# Tuning a nanobody against a DnaJ-like protein

The target was a DnaJ-like protein from Pseudomonadota: MERMHTHYDNLKVARDAPPEVIRAAYKSLAHKYHPDRNQSNPDAARIMSLINIAYEELSDPVKRKLHDEWIRGQEKLQHMHPPEDVTSRIIPTVSQRM

The starting binder was a 120-residue nanobody: QVKLQQSGGGLVQPGGSLRLSCAASESISLPYTMGWYRQAPGNQRELVATITSNGDINYADSVKGRFTISRDNAKNTVYLQMNNLEPGDTAVYYCNLEIQFVFSPSYDYWGQGTQVTVSS

Predicted structure:
Amino acid sequence: MERMHTHYDNLKVARDAPPEVIRAAYKSLAHKYHPDRNQSNPDAARIMSLINIAYEELSDPVKRKLHDEWIRGQEKLQHMHPPEDVTSRIIPTVSQRM
Amino acid sequence: QVKLQQSGGGLVQPGGSLRLSCAASESISLPYTMGWYRQAPGNQRELVATITSNGDINYADSVKGRFTISRDNAKNTVYLQMNNLEPGDTAVYYCNLEIQFVFSPSYDYWGQGTQVTVSS
């Protein structure tokens, strides 16, 4: 079963992680990518935005439940359409705006 | 795999209006950016307008005040309202969806394109 990327992956936590683990992961990543420590890293602002969104979604029990339901729906569709070969899963080019 | 279905477009006189639509085949519970790019013959593809899942909007300078991007979350659809069209707006318009990740490459999806022609 191929694993889809979720908000949990953006915080490097398990999908069943307790709230205190989610918060600790968020604090660690926010510290690592803080603008004060990343003045020469052009991706830091983008990364901070993504981890902030992931934390906002996973730290609220209602939003977390909705995200978990969405994940279950997506994985159910994957079972109805069995995994294809590698070529059908090629991710488009790394994000370069055209 | 997300599919983008575009609709709208066509031929209009200068000063006219058109509305483009782009429907995603499924809802997305991840951070994303949807938007419109355009390409005229002999030119590079250029950004027109984008809207993020958080509602942040960006426009190219050449269309500010004339074009409006909006989103209907219930339909997984973004719209581009194009007013006061000029011959320079003539191009193929492409819908784009980008899903960004911290520890993985972005996913990038493109619609089929729709022709907009503004005759002088």

The site was largely helical. In the nanobody's CDR1 loop, Ser27, Ser29, Leu30 and Pro31 lay across a target patch that included His7, His67 and Trp70. In CDR3, Val102 sat against target Asn10, Ile47 and Leu50, while Phe103 met target Asn10 and Lys12. A few other binder residues reached the target's C-terminal tail.

Residues are numbered sequentially along each chain, without an antibody numbering scheme. All structures and outcomes here were computed, so every statement about binding is a prediction from a modelled interface, not a measurement. Each mutant was built on the current lead, initially the starting nanobody.

Mutant 1. Asn54Asp with Gln100Glu was predicted to be deleterious. Binder Asn54, in CDR2, had grazed target Ile53, and Gln100 had rested against target Arg46. Both changes turned a neutral amide into an acid. A glutamate beside an arginine might look attractive, but the model could not place this mutant reliably, so there was no evidence of a new salt bridge.

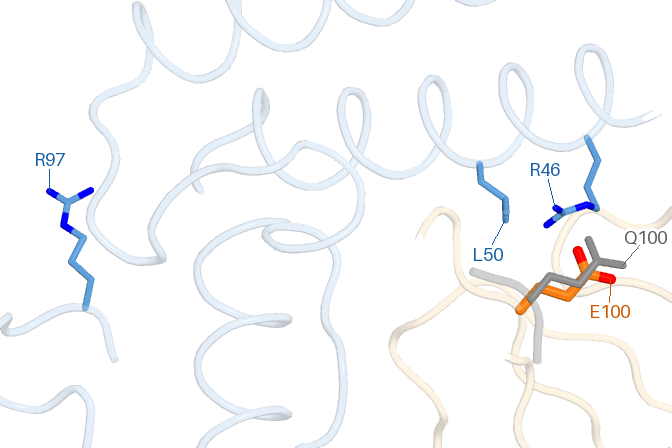
Gln100Glu is shown with target Arg46, Leu50 and Arg97, with the old side chain in gray, the new one in orange and target residues in blue. Each close-up shows one of several predicted models, with close polar atoms joined by dashes; the discussion ignores those that don't recur across predictions.

Mutant 2. With Leu30Phe, Asn54Ile and Val102Ile, the modelled interface deteriorated sharply. Binder Leu30 had nestled against target Thr6, His7 and Trp70, while Val102 had combined its nonpolar contacts with a backbone hydrogen bond to target Asn10. Larger side chains may have crowded these spots, although no dependable structure emerged to show which change mattered.

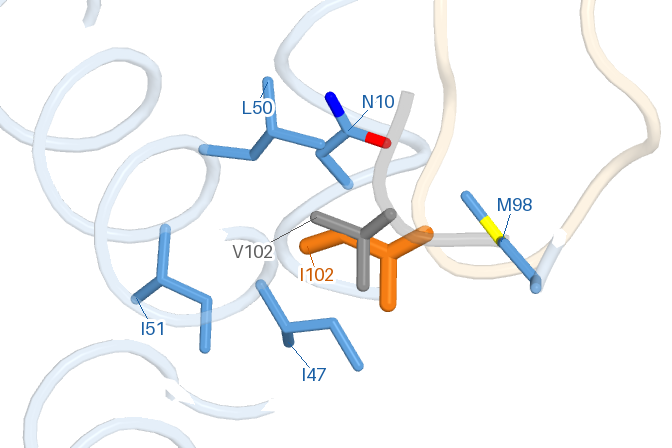
Val102Ile is shown with target Asn10, Ile47, Leu50 and Ile51.

Mutant 3. Asn54Lys, Val102Leu and Pro105Ser made the nanobody much less likely to bind, by the model. Its placement was again uncertain. Leucine is longer than valine and branches farther from the backbone, so it may have fitted poorly against target Ile47 and Leu50. Binder Pro105 had made no consistent contact, but replacing it could have loosened CDR3.

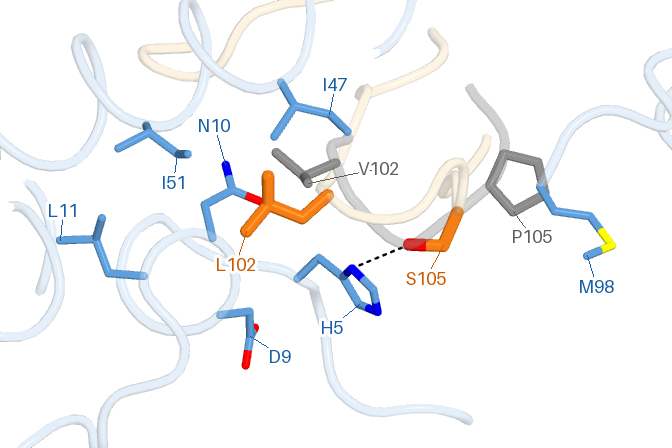
Val102Leu and Pro105Ser appear with target residues including His5, Asn10 and Ile47.

Mutant 4. Pairing Gln100Leu with Phe101Tyr made the modelled interface deteriorate. Binder Gln100 had leaned on target Arg46, and Phe101 had touched target His5 while forming a backbone hydrogen bond to that same arginine. The changes removed an amide and added a ring hydroxyl, but without a trustworthy complex the cause remained unclear.

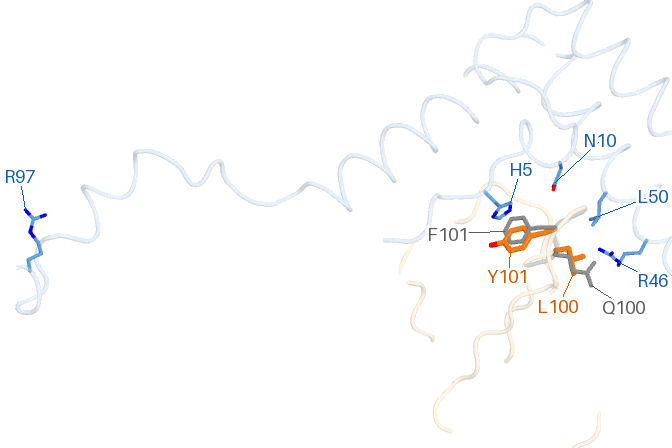
Phe101Tyr and Gln100Leu are drawn with target His5, Asn10, Arg46 and Leu50.

Mutant 5. Asn54Arg with Ser104Lys was predicted to be beneficial, and this mutant became the current lead. Where asparagine had only brushed target Ile53, arginine lay against it and formed a salt bridge with target Glu56. A long side chain with a charged tip plausibly suits a nonpolar residue and an acid one helical turn apart. Binder Lys104 kept serine's contact with target His5. The nanobody also shifted, and its Asp108 left target Pro92, so the gain could not be assigned to the salt bridge alone.

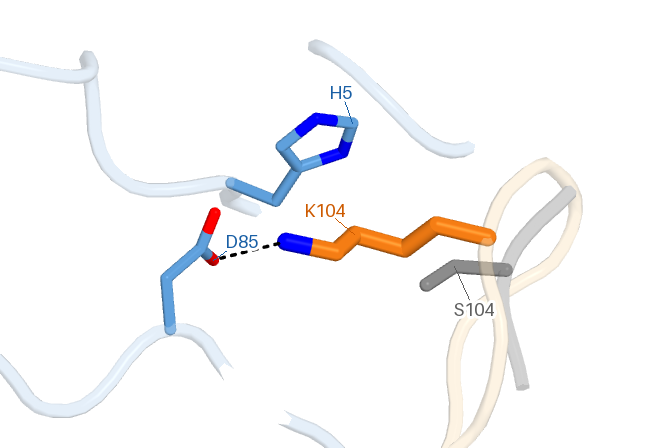
Ser104Lys is shown with target His5 and Asp85.

Mutant 6. Asp56Ser, Glu98Lys and Gln100Leu improved the modelled interface, and all three were carried forward. Binder Gln100 had by now settled against target Leu50, and leucine kept that contact with a better nonpolar match. Binder position 56 had no regular partner before or after, and Lys98 gained only a glancing contact with target Thr93. Elsewhere, binder Asp108 picked up target Ile91. Gln100Leu had also appeared in mutant 4, so the accompanying changes or the shifted seating probably mattered.

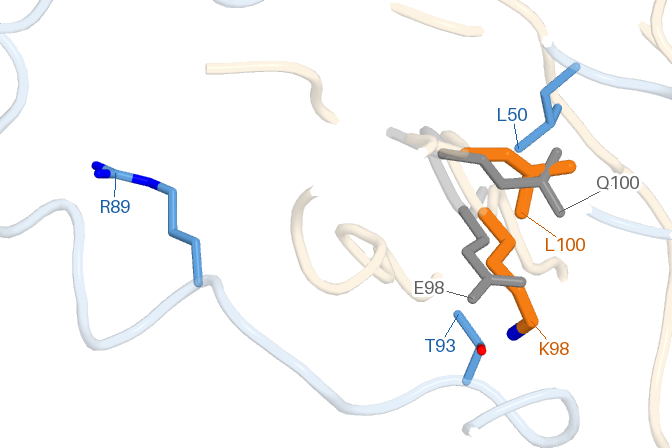
Gln100Leu and Glu98Lys appear with target Leu50, Arg89 and Thr93.

Mutant 7. Ser29Asp, Arg54Thr and Lys98Met were predicted to be strongly deleterious together. Binder Ser29 had hydrogen-bonded to target His7 and His67, and Arg54 had paired with both target Glu56 and Glu57 in the current lead. The model found no convincing arrangement for the mutant. Threonine cannot form those salt bridges, and a charged aspartate may have been unwelcome beside target Trp70.

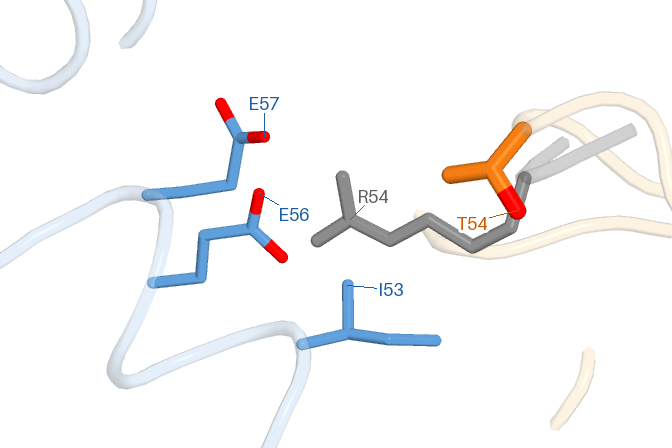
Arg54Thr, laid onto the earlier design's pose, is shown with target Ile53, Glu56 and Glu57.

Mutant 8. Phe103Tyr and Ser106Gly left the nanobody less likely to bind, by the model. Tyrosine kept the contacts with target Asn10 and Lys12 and added target Asp9. However, binder Ser106's hydrogen bond to the backbone of target Ile91 disappeared, as did binder Asp108's contact there. Those losses, glycine's flexibility or the cost of burying a hydroxyl may have outweighed the new contact.

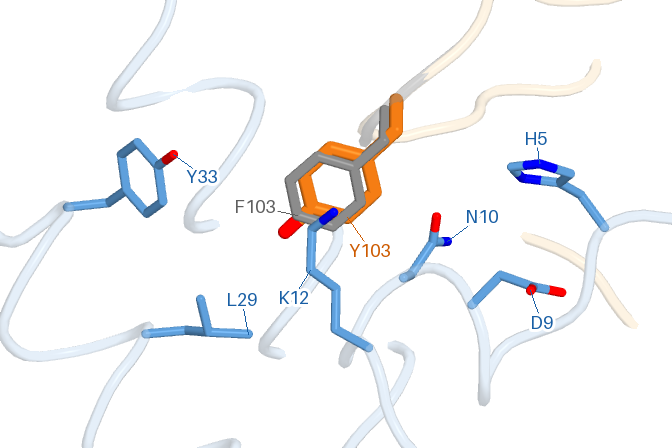
Phe103Tyr is drawn with target Asp9, Asn10, Lys12, Leu29 and Tyr33.

Mutant 9. After Pro31Tyr and Val102Tyr, the modelled interface deteriorated severely. Binder Pro31 had fitted against target His7, Leu50 and Ile53, and Val102 against target Asn10, Ile47, Leu50 and Ile51. Two compact residues at the heart of the site became large aromatics. Crowding was a reasonable suspect, though the mutant's position was too uncertain to confirm it.

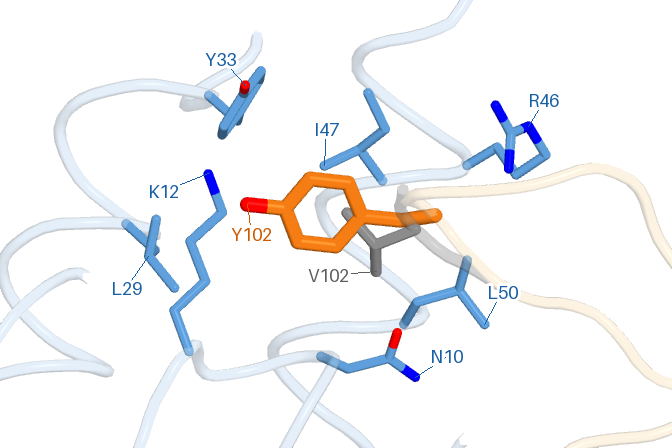
Val102Tyr appears with target residues including Asn10, Arg46, Ile47 and Leu50.

Mutant 10. The combination of Phe103Thr and Asp108Met was predicted to be highly deleterious. Phenylalanine had covered target Asn10 and Lys12, whereas threonine only skimmed target His5 and Lys12. Binder residue 108 traded target Ile91 for Thr93, and the nanobody moved. The small threonine probably could not replace the ring's broad surface.

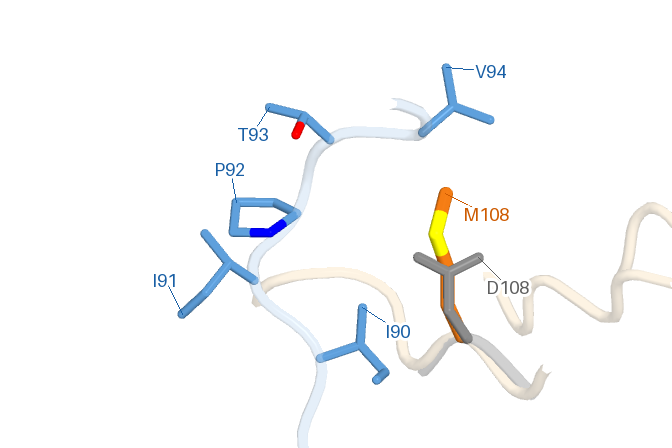
Asp108Met is shown with target Ile90, Ile91, Pro92, Thr93 and Val94.

Mutant 11. With Ser29Gly and Pro105Val, binding became far less likely, by the model. Glycine retained the backbone hydrogen bond to target His7 but lost the bonds to target His67 and the contact with Trp70. Valine did not keep the contact that binder Pro105 had by then acquired with target Ile90. Either loss could have contributed, but serine's small side chain appeared to help hold CDR1 in place.

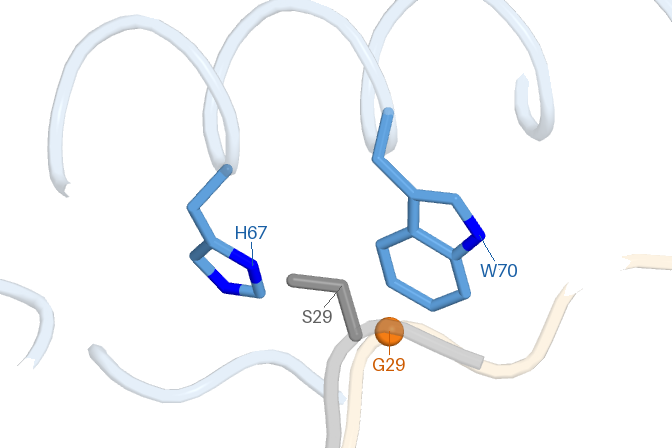
Ser29Gly is drawn with target His67 and Trp70.

Mutant 12. Ser29Met, Arg54Pro and Leu100Thr caused a large deterioration in the modelled interface. Methionine reached target Leu66 and stayed against Trp70, but gave up the hydrogen bonds to target His67. Proline still touched target Ile53 without any salt bridge, and threonine remained on target Leu50. The nanobody shifted, and its Asp108 left target Ile91. The added nonpolar contact apparently did not compensate for the lost polar ones.

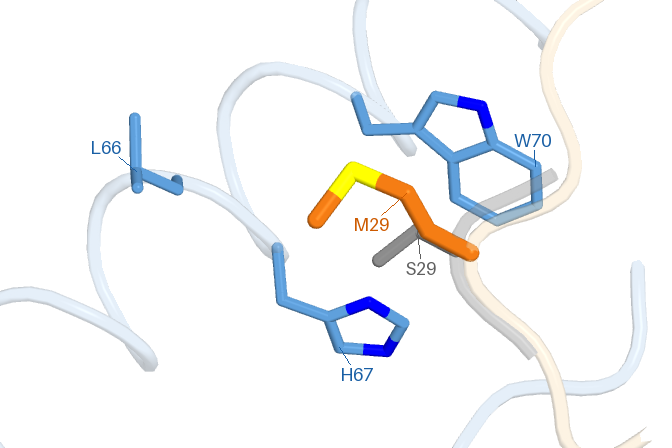
Ser29Met appears with target Leu66, His67 and Trp70.

Mutant 13. Ser27Lys plus Leu30Gln was predicted to be very deleterious. Binder Ser27 had made a backbone hydrogen bond to target Trp70, and Leu30 had lain against target Thr6, His7 and Trp70. A polar glutamine may have been a poor substitute for leucine among those rings, although the model offered no reliable binding geometry to inspect.

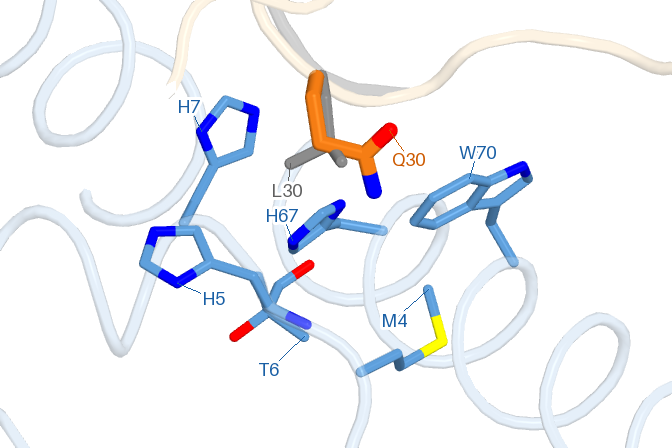
Leu30Gln, laid onto the earlier design's pose, is shown with target Thr6, His7, His67 and Trp70.

Mutant 14. Ser29Trp and Tyr107Thr made the nanobody much less likely to bind, by the model. Like methionine, tryptophan kept the backbone bond to target His7 and contacted target Leu66 and Trp70, but lost His67. The nanobody moved, and binder residues 107 and 108 parted from target Ile90 and Ile91. The repeated pattern suggested that hydrogen bonding mattered more than bulk at binder position 29.

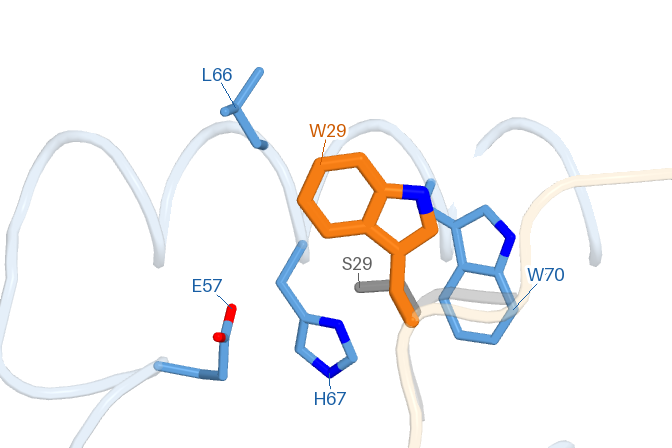
Ser29Trp is drawn with target Glu57, Leu66, His67 and Trp70.

Mutant 15. With Thr52Ser and Tyr107Glu, the modelled interface improved, and this mutant became the current lead. Binder position 52 had no lasting contact in either form. Glutamate gave up tyrosine's contact with target Ile90, and binder Asp108 lost target Ile91. The contacts did not explain the gain, but the result suggested that these links to the tail were dispensable.

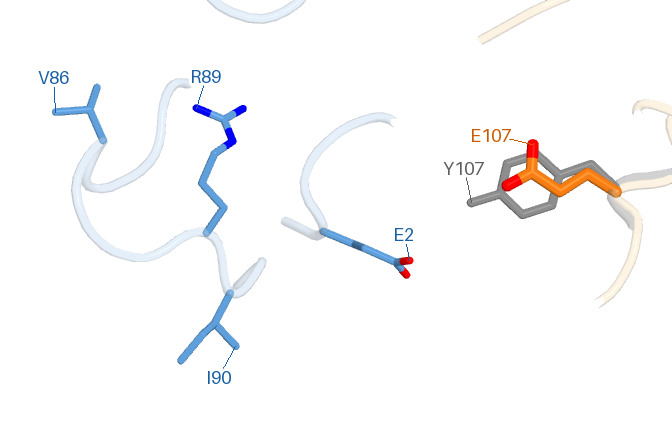
Tyr107Glu appears with target Glu2, Val86, Arg89 and Ile90.

Mutant 16. Arg54Asn with Phe103Leu was predicted to be strongly deleterious. Restoring the original asparagine removed both the contact with target Ile53 and the salt bridge to target Glu56. Leucine kept target Lys12 but exchanged Asn10 for His5. The result fitted a role for both the arginine and the aromatic ring, without separating their contributions.

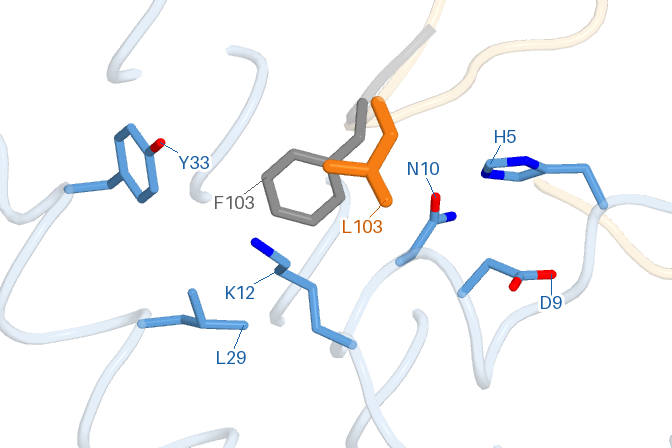
Phe103Leu is shown with target His5, Asp9, Asn10 and Lys12.

The best design overall was mutant 15: QVKLQQSGGGLVQPGGSLRLSCAASESISLPYTMGWYRQAPGNQRELVATISSRGSINYADSVKGRFTISRDNAKNTVYLQMNNLEPGDTAVYYCNLKILFVFKPSEDYWGQGTQVTVSS

It carried Thr52Ser, Asn54Arg, Asp56Ser, Glu98Lys, Gln100Leu, Ser104Lys and Tyr107Glu. Its interface was modelled with confidence, and it was predicted to be far more likely to bind than the starting nanobody.

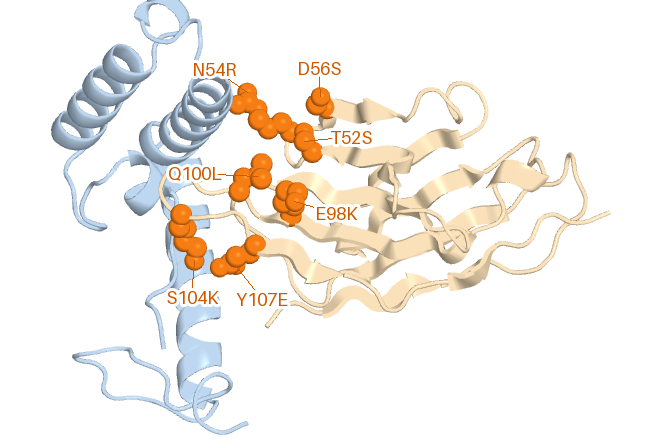
The whole final complex is shown with the target in pale blue, the binder in pale orange and the side chains that differ from the start as orange spheres.

Because every mutant combined changes, the preferences at single positions are inferences. In CDR1, the predictions favor a small hydrogen-bonding serine at 29 facing target His67, a nonpolar leucine at 30 against target His7 and Trp70, and a compact proline at 31. In CDR2, they favor arginine at 54, long enough to lie along target Ile53 and reach Glu56. Positive charge there was no guarantee, since lysine appeared in a mutant that fared much worse.

In CDR3, the predictions favor a compact valine at 102 against target Ile47, Leu50 and Ile51, and phenylalanine at 103 over target Asn10 and Lys12. Binder Leu100 on target Leu50, and binder Phe101 and Lys104 on target His5, completed that surface. The predictions argue against enlarging binder Val102, replacing Phe103, trading Ser29's hydrogen bonds for bulk or giving up Arg54's salt bridge. They put these contacts ahead of any with the target's tail, on which the best design had no steady hold.